User: I have a 91-residue minibinder aimed at the cytotoxic translational repressor of a toxin-antitoxin stability system from Taylorella asinigenitalis.

Target: MYTIYETDIFISKVDKLLSTEERLKLCSYLSLNPYIGDVIPASGGCRKFRWEINNTGKRAGLRVIYKINLMHGEIYLLYIYRKSEISNLKSKFIEGLVRRNNESQ

Starting design: QLREHFEEKFAKMVQWQLRLIARFIKKNKKKGVSEKEILKKAKSVMKVAIELAKKIAGGSDVKKAYLKNIKKFRGKDKEIYKILIKVFKSI

Modelled complex:
Amino acid sequence: MYTIYETDIFISKVDKLLSTEERLKLCSYLSLNPYIGDVIPASGGCRKFRWEINNTGKRAGLRVIYKINLMHGEIYLLYIYRKSEISNLKSKFIEGLVRRNNESQ
Amino acid sequence: QLREHFEEKFAKMVQWQLRLIARFIKKNKKKGVSEKEILKKAKSVMKVAIELAKKIAGGSDVKKAYLKNIKKFRGKDKEIYKILIKVFKSI
């Protein structure tokens, strides 16, 4: 069971995308399955995880960007977005997410 | 040692769940949602959270852990504490 930490950017985005109940389910699932996401090349070890919801009778494909701290069993949730809004996240954007998380230590 | 480590991680998860529910309550209060409706919505959310916690409890007493961690709000935010305990007791 990995400890979940949400960044301020993640919180601001997830508040607009998921209900509290859906957020509980997502985070609980990832806490138990930390390696389910695909490694993002050249991101310093960030992972991308697919999450789908069916709340409106229509499937919503979500992507979660996160990073694992293996030494302490921790997951840092960095970003969440709809697949339909962003086809590709740029490496520089992901690097910025990581840097901002490191600075908020 | 392993049991103490698990209990620490489990307590952190319960704390995270309760902080999320507290933020949900505060957001609805700020929107002007009635206390009656807040209690109803918070009860639904807390039921989901408790069921998720039960699936990973590994022998831990989920209700005891919830009560212990709800009591921590007493010194931080008395209004939130009163709502959380009322919702918890209704489950």

How does it sit?

Advisor: All structures and binding outcomes here are computed, not measured. The binder's first two helices lie across a target helix bearing Thr20, Glu21, Arg23 and Leu24, and reach the target's Met1 and nearby strands. Swaps are always in the binder; the residues they touch are the target's.

User: The first candidate has arginine in place of Lys9, histidine in place of Trp16 and glutamate in place of Lys89. Lys9 hydrogen-bonds to Thr3 and the His72 and Gly73 backbone, Trp16 touches Glu6, Leu24 and Cys27, and Lys89 has no steady partner. Worth synthesizing for tighter binding?

Advisor: Likely yes: the predicted gain is large, and this becomes the working design. Arg9 bonds to the Met1 backbone, while Glu89 has no steady contact. His16 keeps the hydrogen bond to Glu6 and nestles against Ile4 and Cys27. Its smaller ring may fit better, though no swap is isolated.

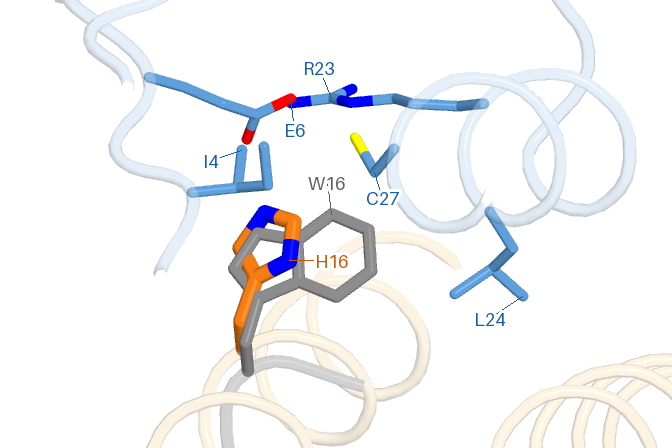
Histidine (orange) in place of Trp16 (gray), near the target's Ile4, Glu6 and Cys27 (blue). Only one of the repeated predictions is pictured each time, with dashes for its possible hydrogen bonds; the discussion ignores those that don't recur across predictions.

User: Assess asparagine in place of Gln17, which touches Leu24, with tyrosine in place of Leu20, which touches Arg23 and Leu24. Gain or loss?

Advisor: A large predicted loss, with no reliable docking arrangement. Tyrosine may be too bulky against the target helix, but asparagine could contribute.

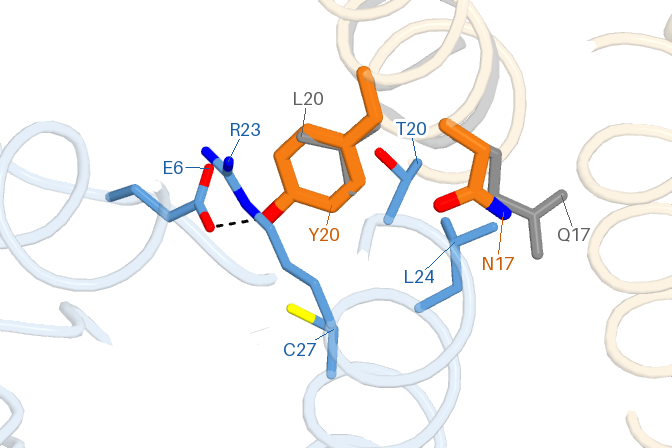
Asparagine in place of Gln17 and tyrosine in place of Leu20, near target Arg23 and Leu24.

User: Consider tryptophan in place of Phe6, which rests on Met1, and leucine in place of Lys12, on Thr3. Do they raise, lower or preserve binding?

Advisor: They preserve it, by prediction. Both keep their partners, suggesting tolerant positions. The working design stays.

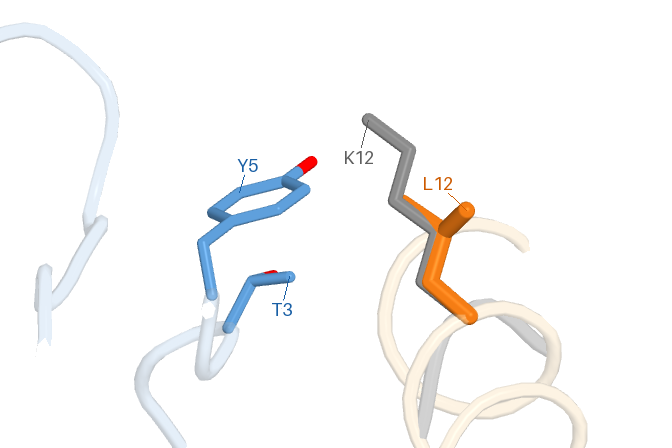
Leucine in place of Lys12, near target Thr3 and Tyr5.

User: Take tyrosine in place of Phe6, valine in place of Leu20 and histidine in place of Phe24. The originals touch Met1, Arg23 and Leu24, and Thr20, respectively. Does binding strengthen?

Advisor: No, modelled binding stays about the same. All keep those partners, and valine apparently supplies enough hydrophobic surface at 20.

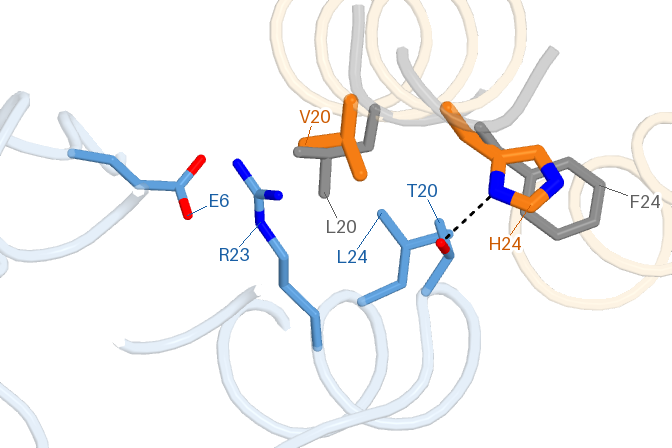
Valine in place of Leu20 and histidine in place of Phe24, near target Thr20, Arg23 and Leu24.

User: What about lysine in place of Leu20, serine in place of Ala49 and methionine in place of Leu52? All three originals touch Leu24, with Leu20 also on Arg23 and Leu52 on Lys25 and Ser28. Improvement or liability?

Advisor: A serious predicted liability, with no convincing pose. Polar groups around the target's Leu24, including a positive charge beside its Arg23, are plausible causes.

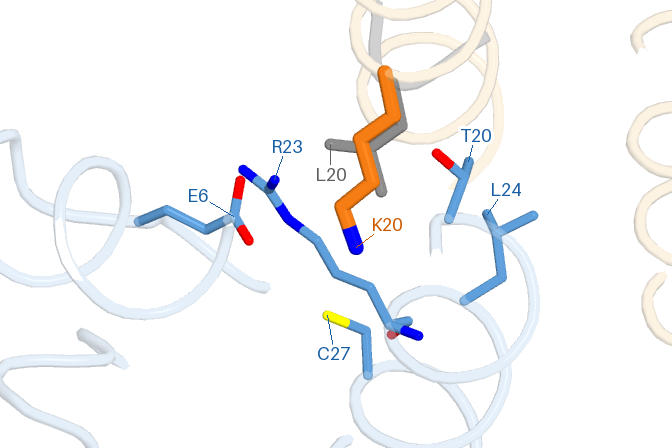
Lysine in place of Leu20, overlaid on the earlier pose near target Arg23 and Leu24.

User: Try tyrosine in place of Arg9, aspartate in place of Arg23 and arginine in place of Lys27. Arg9 bonds to Met1, the binder's Arg23 sits near the target's Arg23, and Lys27 grazes Asp15. Real talk, bad news?

Advisor: Neutral news, as predicted. Tyr9 meets Met1 and Tyr2 and bonds to Ser31. Asp23 has no steady partner. Arg27 forms a salt bridge with Asp15 but approaches the target's Arg23, perhaps trading one repulsion for another.

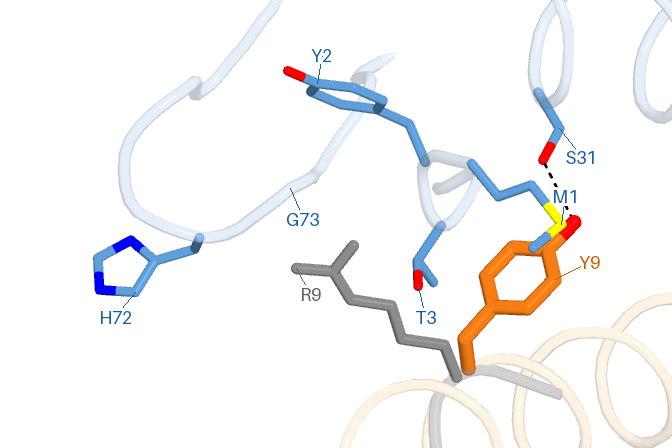
Tyrosine in place of Arg9, near target Met1, Tyr2 and Ser31.

User: Is isoleucine in place of Leu20, with phenylalanine in place of Arg23, worth making? Both originals lie by the target's Arg23, and Leu20 also touches Leu24.

Advisor: Likely yes: predicted binding improves, making this the working design. Ile20 keeps its partners, Phe23 lies against Ile11 and Asp15, and Lys27 settles onto Asp15. Exchanging charge repulsion for hydrophobic packing probably helps, though isoleucine may share the credit.

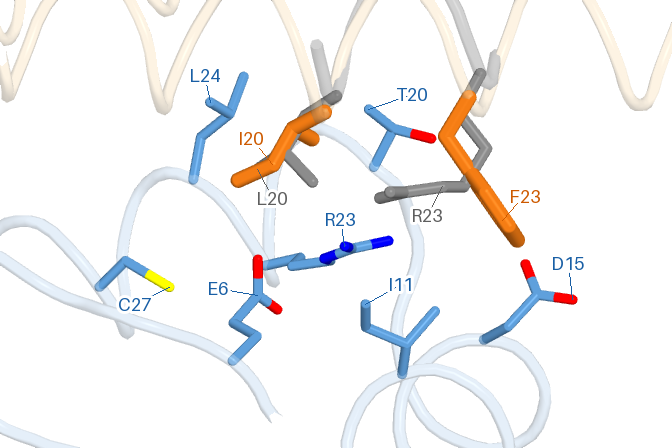
Isoleucine in place of Leu20 and phenylalanine in place of Arg23, near target Ile11, Asp15 and Leu24.

User: Assess arginine in place of Ser44, which grazes Glu21, and valine in place of Ile56, which touches Leu32.

Advisor: Predicted affinity holds. Arg44 hardly engages Glu21 despite the opposite charge, and Val56 still reaches Leu32. Neither is kept.

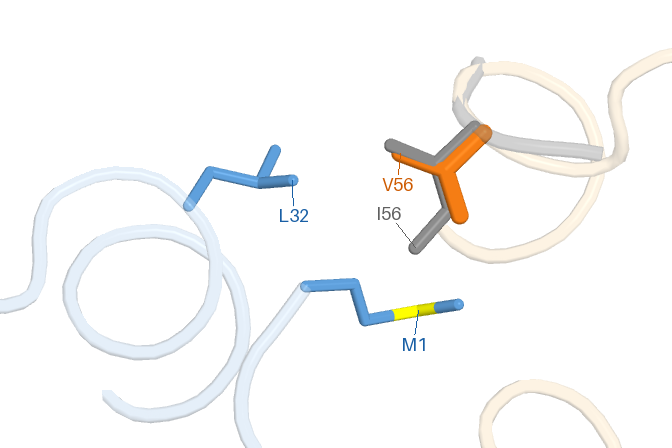
Valine in place of Ile56, near target Met1 and Leu32.

User: Consider aspartate in place of Arg9 and tyrosine in place of Phe10. Both originals rest on Met1, and Arg9 bonds to its backbone. Higher, lower or unchanged?

Advisor: Unchanged in the model. Tyr10 stays on Met1, while Asp9 only brushes Met1 and Thr3, so Arg9's hydrogen bond seems dispensable.

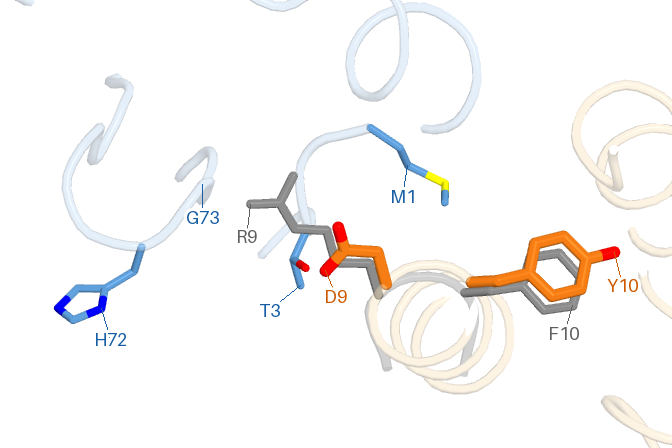
Aspartate in place of Arg9 and tyrosine in place of Phe10, near target Met1 and Thr3.

User: His16 touches Ile4 and Cys27 and bonds to Glu6; Phe23 touches Ile11 and Asp15. Do phenylalanine in place of His16 and tyrosine in place of Phe23 strengthen binding?

Advisor: No, predicted binding gets much weaker. Phe16 keeps its neighbors but cannot hydrogen-bond to Glu6. Tyr23 bonds to Asp15 but leaves Ile11. Either loss could be responsible.

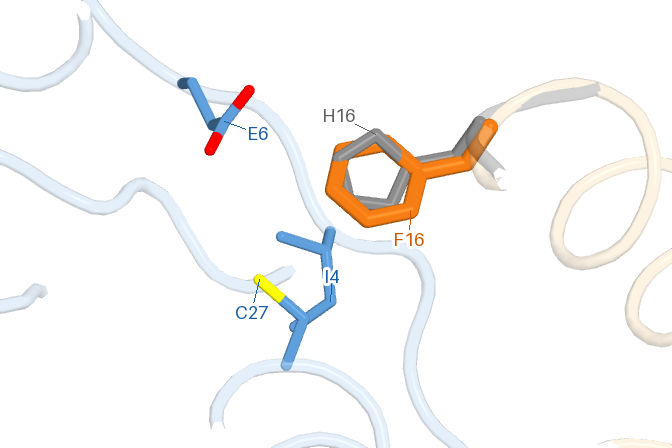
Phenylalanine in place of His16, near target Ile4, Glu6 and Cys27.

User: Tyrosine in place of Phe10, on Met1, plus glutamate in place of Lys12, on Thr3: improvement or liability?

Advisor: Neither, computationally. Tyr10 keeps Met1, Glu12 bonds to Thr3, and Arg9 shifts to Thr3 and the His72 and Gly73 backbone. Hydrogen bonds here seem to add little.

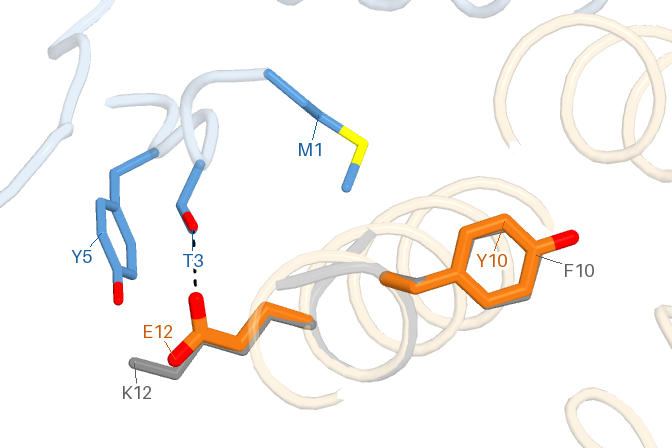
Tyrosine in place of Phe10 and glutamate in place of Lys12, near target Met1 and Thr3.

User: Gln17 and Leu52 both touch Leu24, and Leu52 also meets Lys25 and Ser28. Honestly, are serine in place of Gln17 and histidine in place of Leu52 bad news?

Advisor: Yes, predicted binding suffers. Ser17 scarcely reaches Leu24, and His52 bonds to Ser28 but abandons Leu24 and Lys25. Uncovering the target's Leu24 is the likely cost.

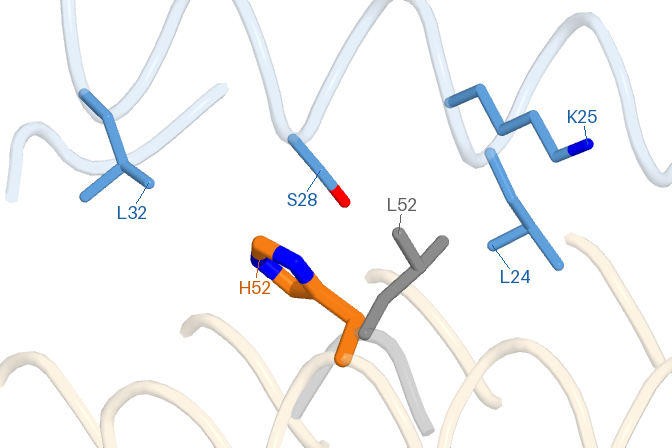
Histidine in place of Leu52, near target Leu24, Lys25 and Ser28.

User: Should I synthesize leucine in place of Phe23, which touches Ile11 and Asp15, with valine in place of Phe24, on Thr20?

Advisor: No, it is predicted to bind worse. Val24 keeps Thr20, but Leu23 loses both partners and Lys27 slips off Asp15. Leucine probably lacks the ring's reach.

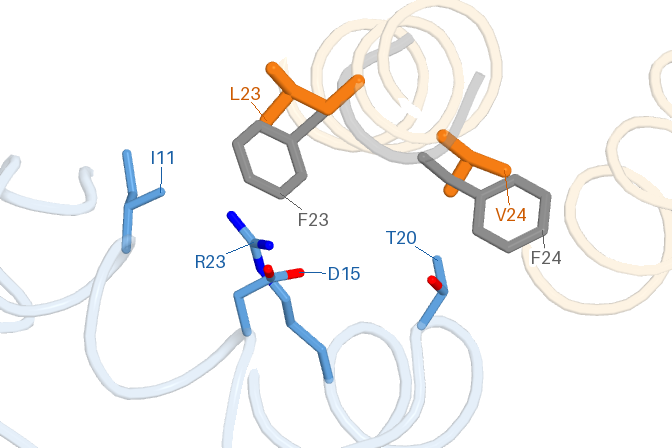
Leucine in place of Phe23 and valine in place of Phe24, near target Ile11, Asp15 and Thr20.

User: Assess isoleucine in place of Arg9, glutamate in place of Ile20 and aspartate in place of Val45. The originals touch Met1, Arg23 and Leu24, and Thr20 and Glu21, respectively.

Advisor: Predicted affinity drops sharply, and no dependable pose emerges. Position 9 tolerates other swaps, so I suspect the acids: Glu20 would face hydrophobic Leu24, and Asp45 could repel Glu21.

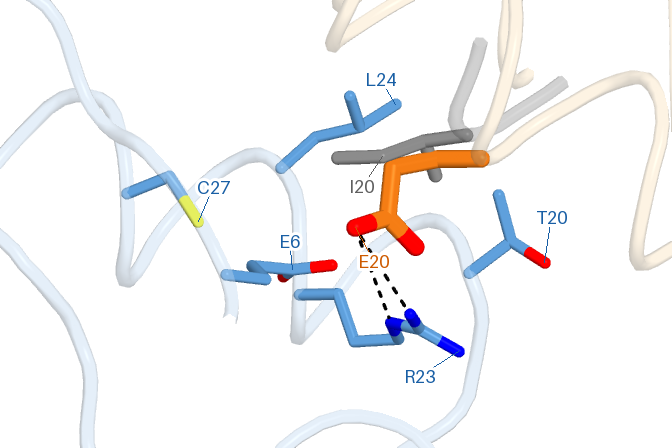
Glutamate in place of Ile20, near target Arg23 and Leu24.

User: Consider glutamine in place of Ile20, valine in place of Phe23 and leucine in place of Phe24. The originals cover Arg23 and Leu24, Ile11 and Asp15, and Thr20, respectively. Which way does binding go?

Advisor: Far lower, by prediction. Gln20 bonds to Arg23 and still touches Leu24, but Val23 has no steady partner and Leu24 of the binder only skims Thr20. Lost hydrophobic packing probably outweighs the new bond.

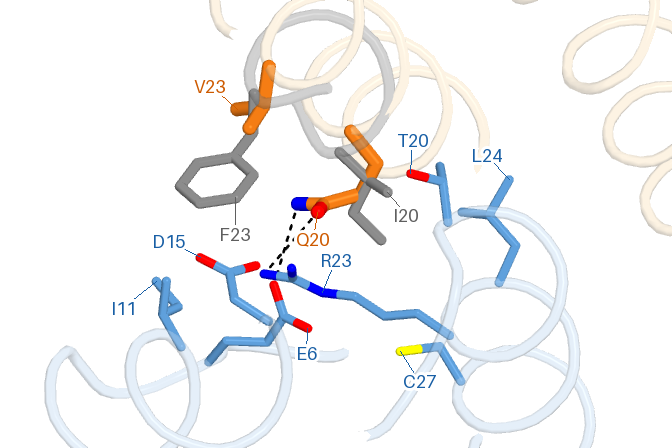
Glutamine in place of Ile20 and valine in place of Phe23, near target Ile11, Asp15 and Arg23.

User: Do leucine in place of Phe24, alanine in place of Val45 and proline in place of Gly58 strengthen binding? Phe24 and Val45 touch Thr20, Val45 also Glu21, and Gly58, in a loop, nothing steadily.

Advisor: No, expected binding stays about level. The leucine and alanine both meet Thr20, and Pro58 has no steady contact. Ala45 loses Glu21, but Ser44 bonds to it, perhaps compensating.

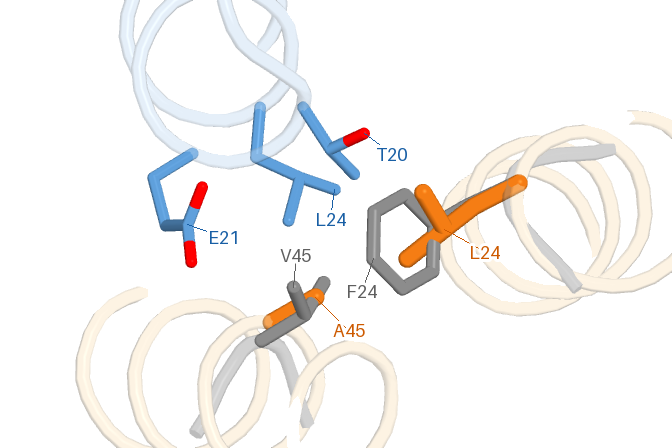
Leucine in place of Phe24 and alanine in place of Val45, near target Thr20 and Glu21.

User: Which design comes out best?

Advisor: The working design, carrying Arg9, His16, Ile20, Phe23 and Glu89. It is predicted to bind far better than the start, with a confidently modelled interface.

Final design: QLREHFEERFAKMVQHQLRIIAFFIKKNKKKGVSEKEILKKAKSVMKVAIELAKKIAGGSDVKKAYLKNIKKFRGKDKEIYKILIKVFESI

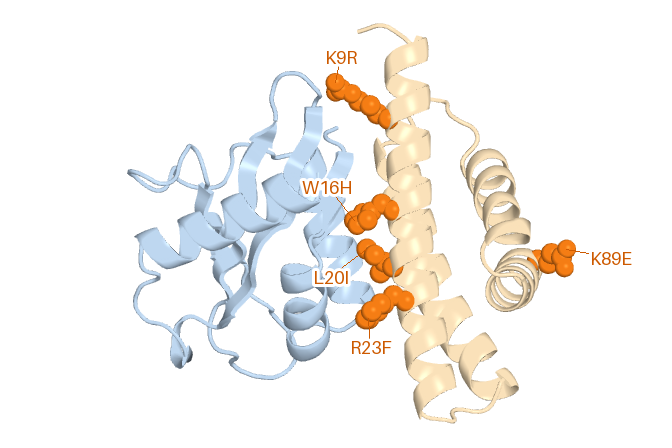
The final complex, target pale blue and binder pale orange, with changed side chains as orange spheres.

User: What does this target want from a binder?

Advisor: Grouped swaps blur individual credit, but the predictions favor histidine at binder position 16, bonding to Glu6; a branched hydrophobic residue at 20, against Arg23 and Leu24; and phenylalanine at 23, reaching Ile11. They also favor keeping the target's Leu24 covered by the binder's Gln17, Ala49 and Leu52. Binder positions 6, 9, 10, 12, 24, 44 and 56 look more forgiving. The predictions argue against polar, charged or bulky residues at 20, smaller ones at 23, an acid at 45, and giving up hydrophobic packing to gain a hydrogen bond.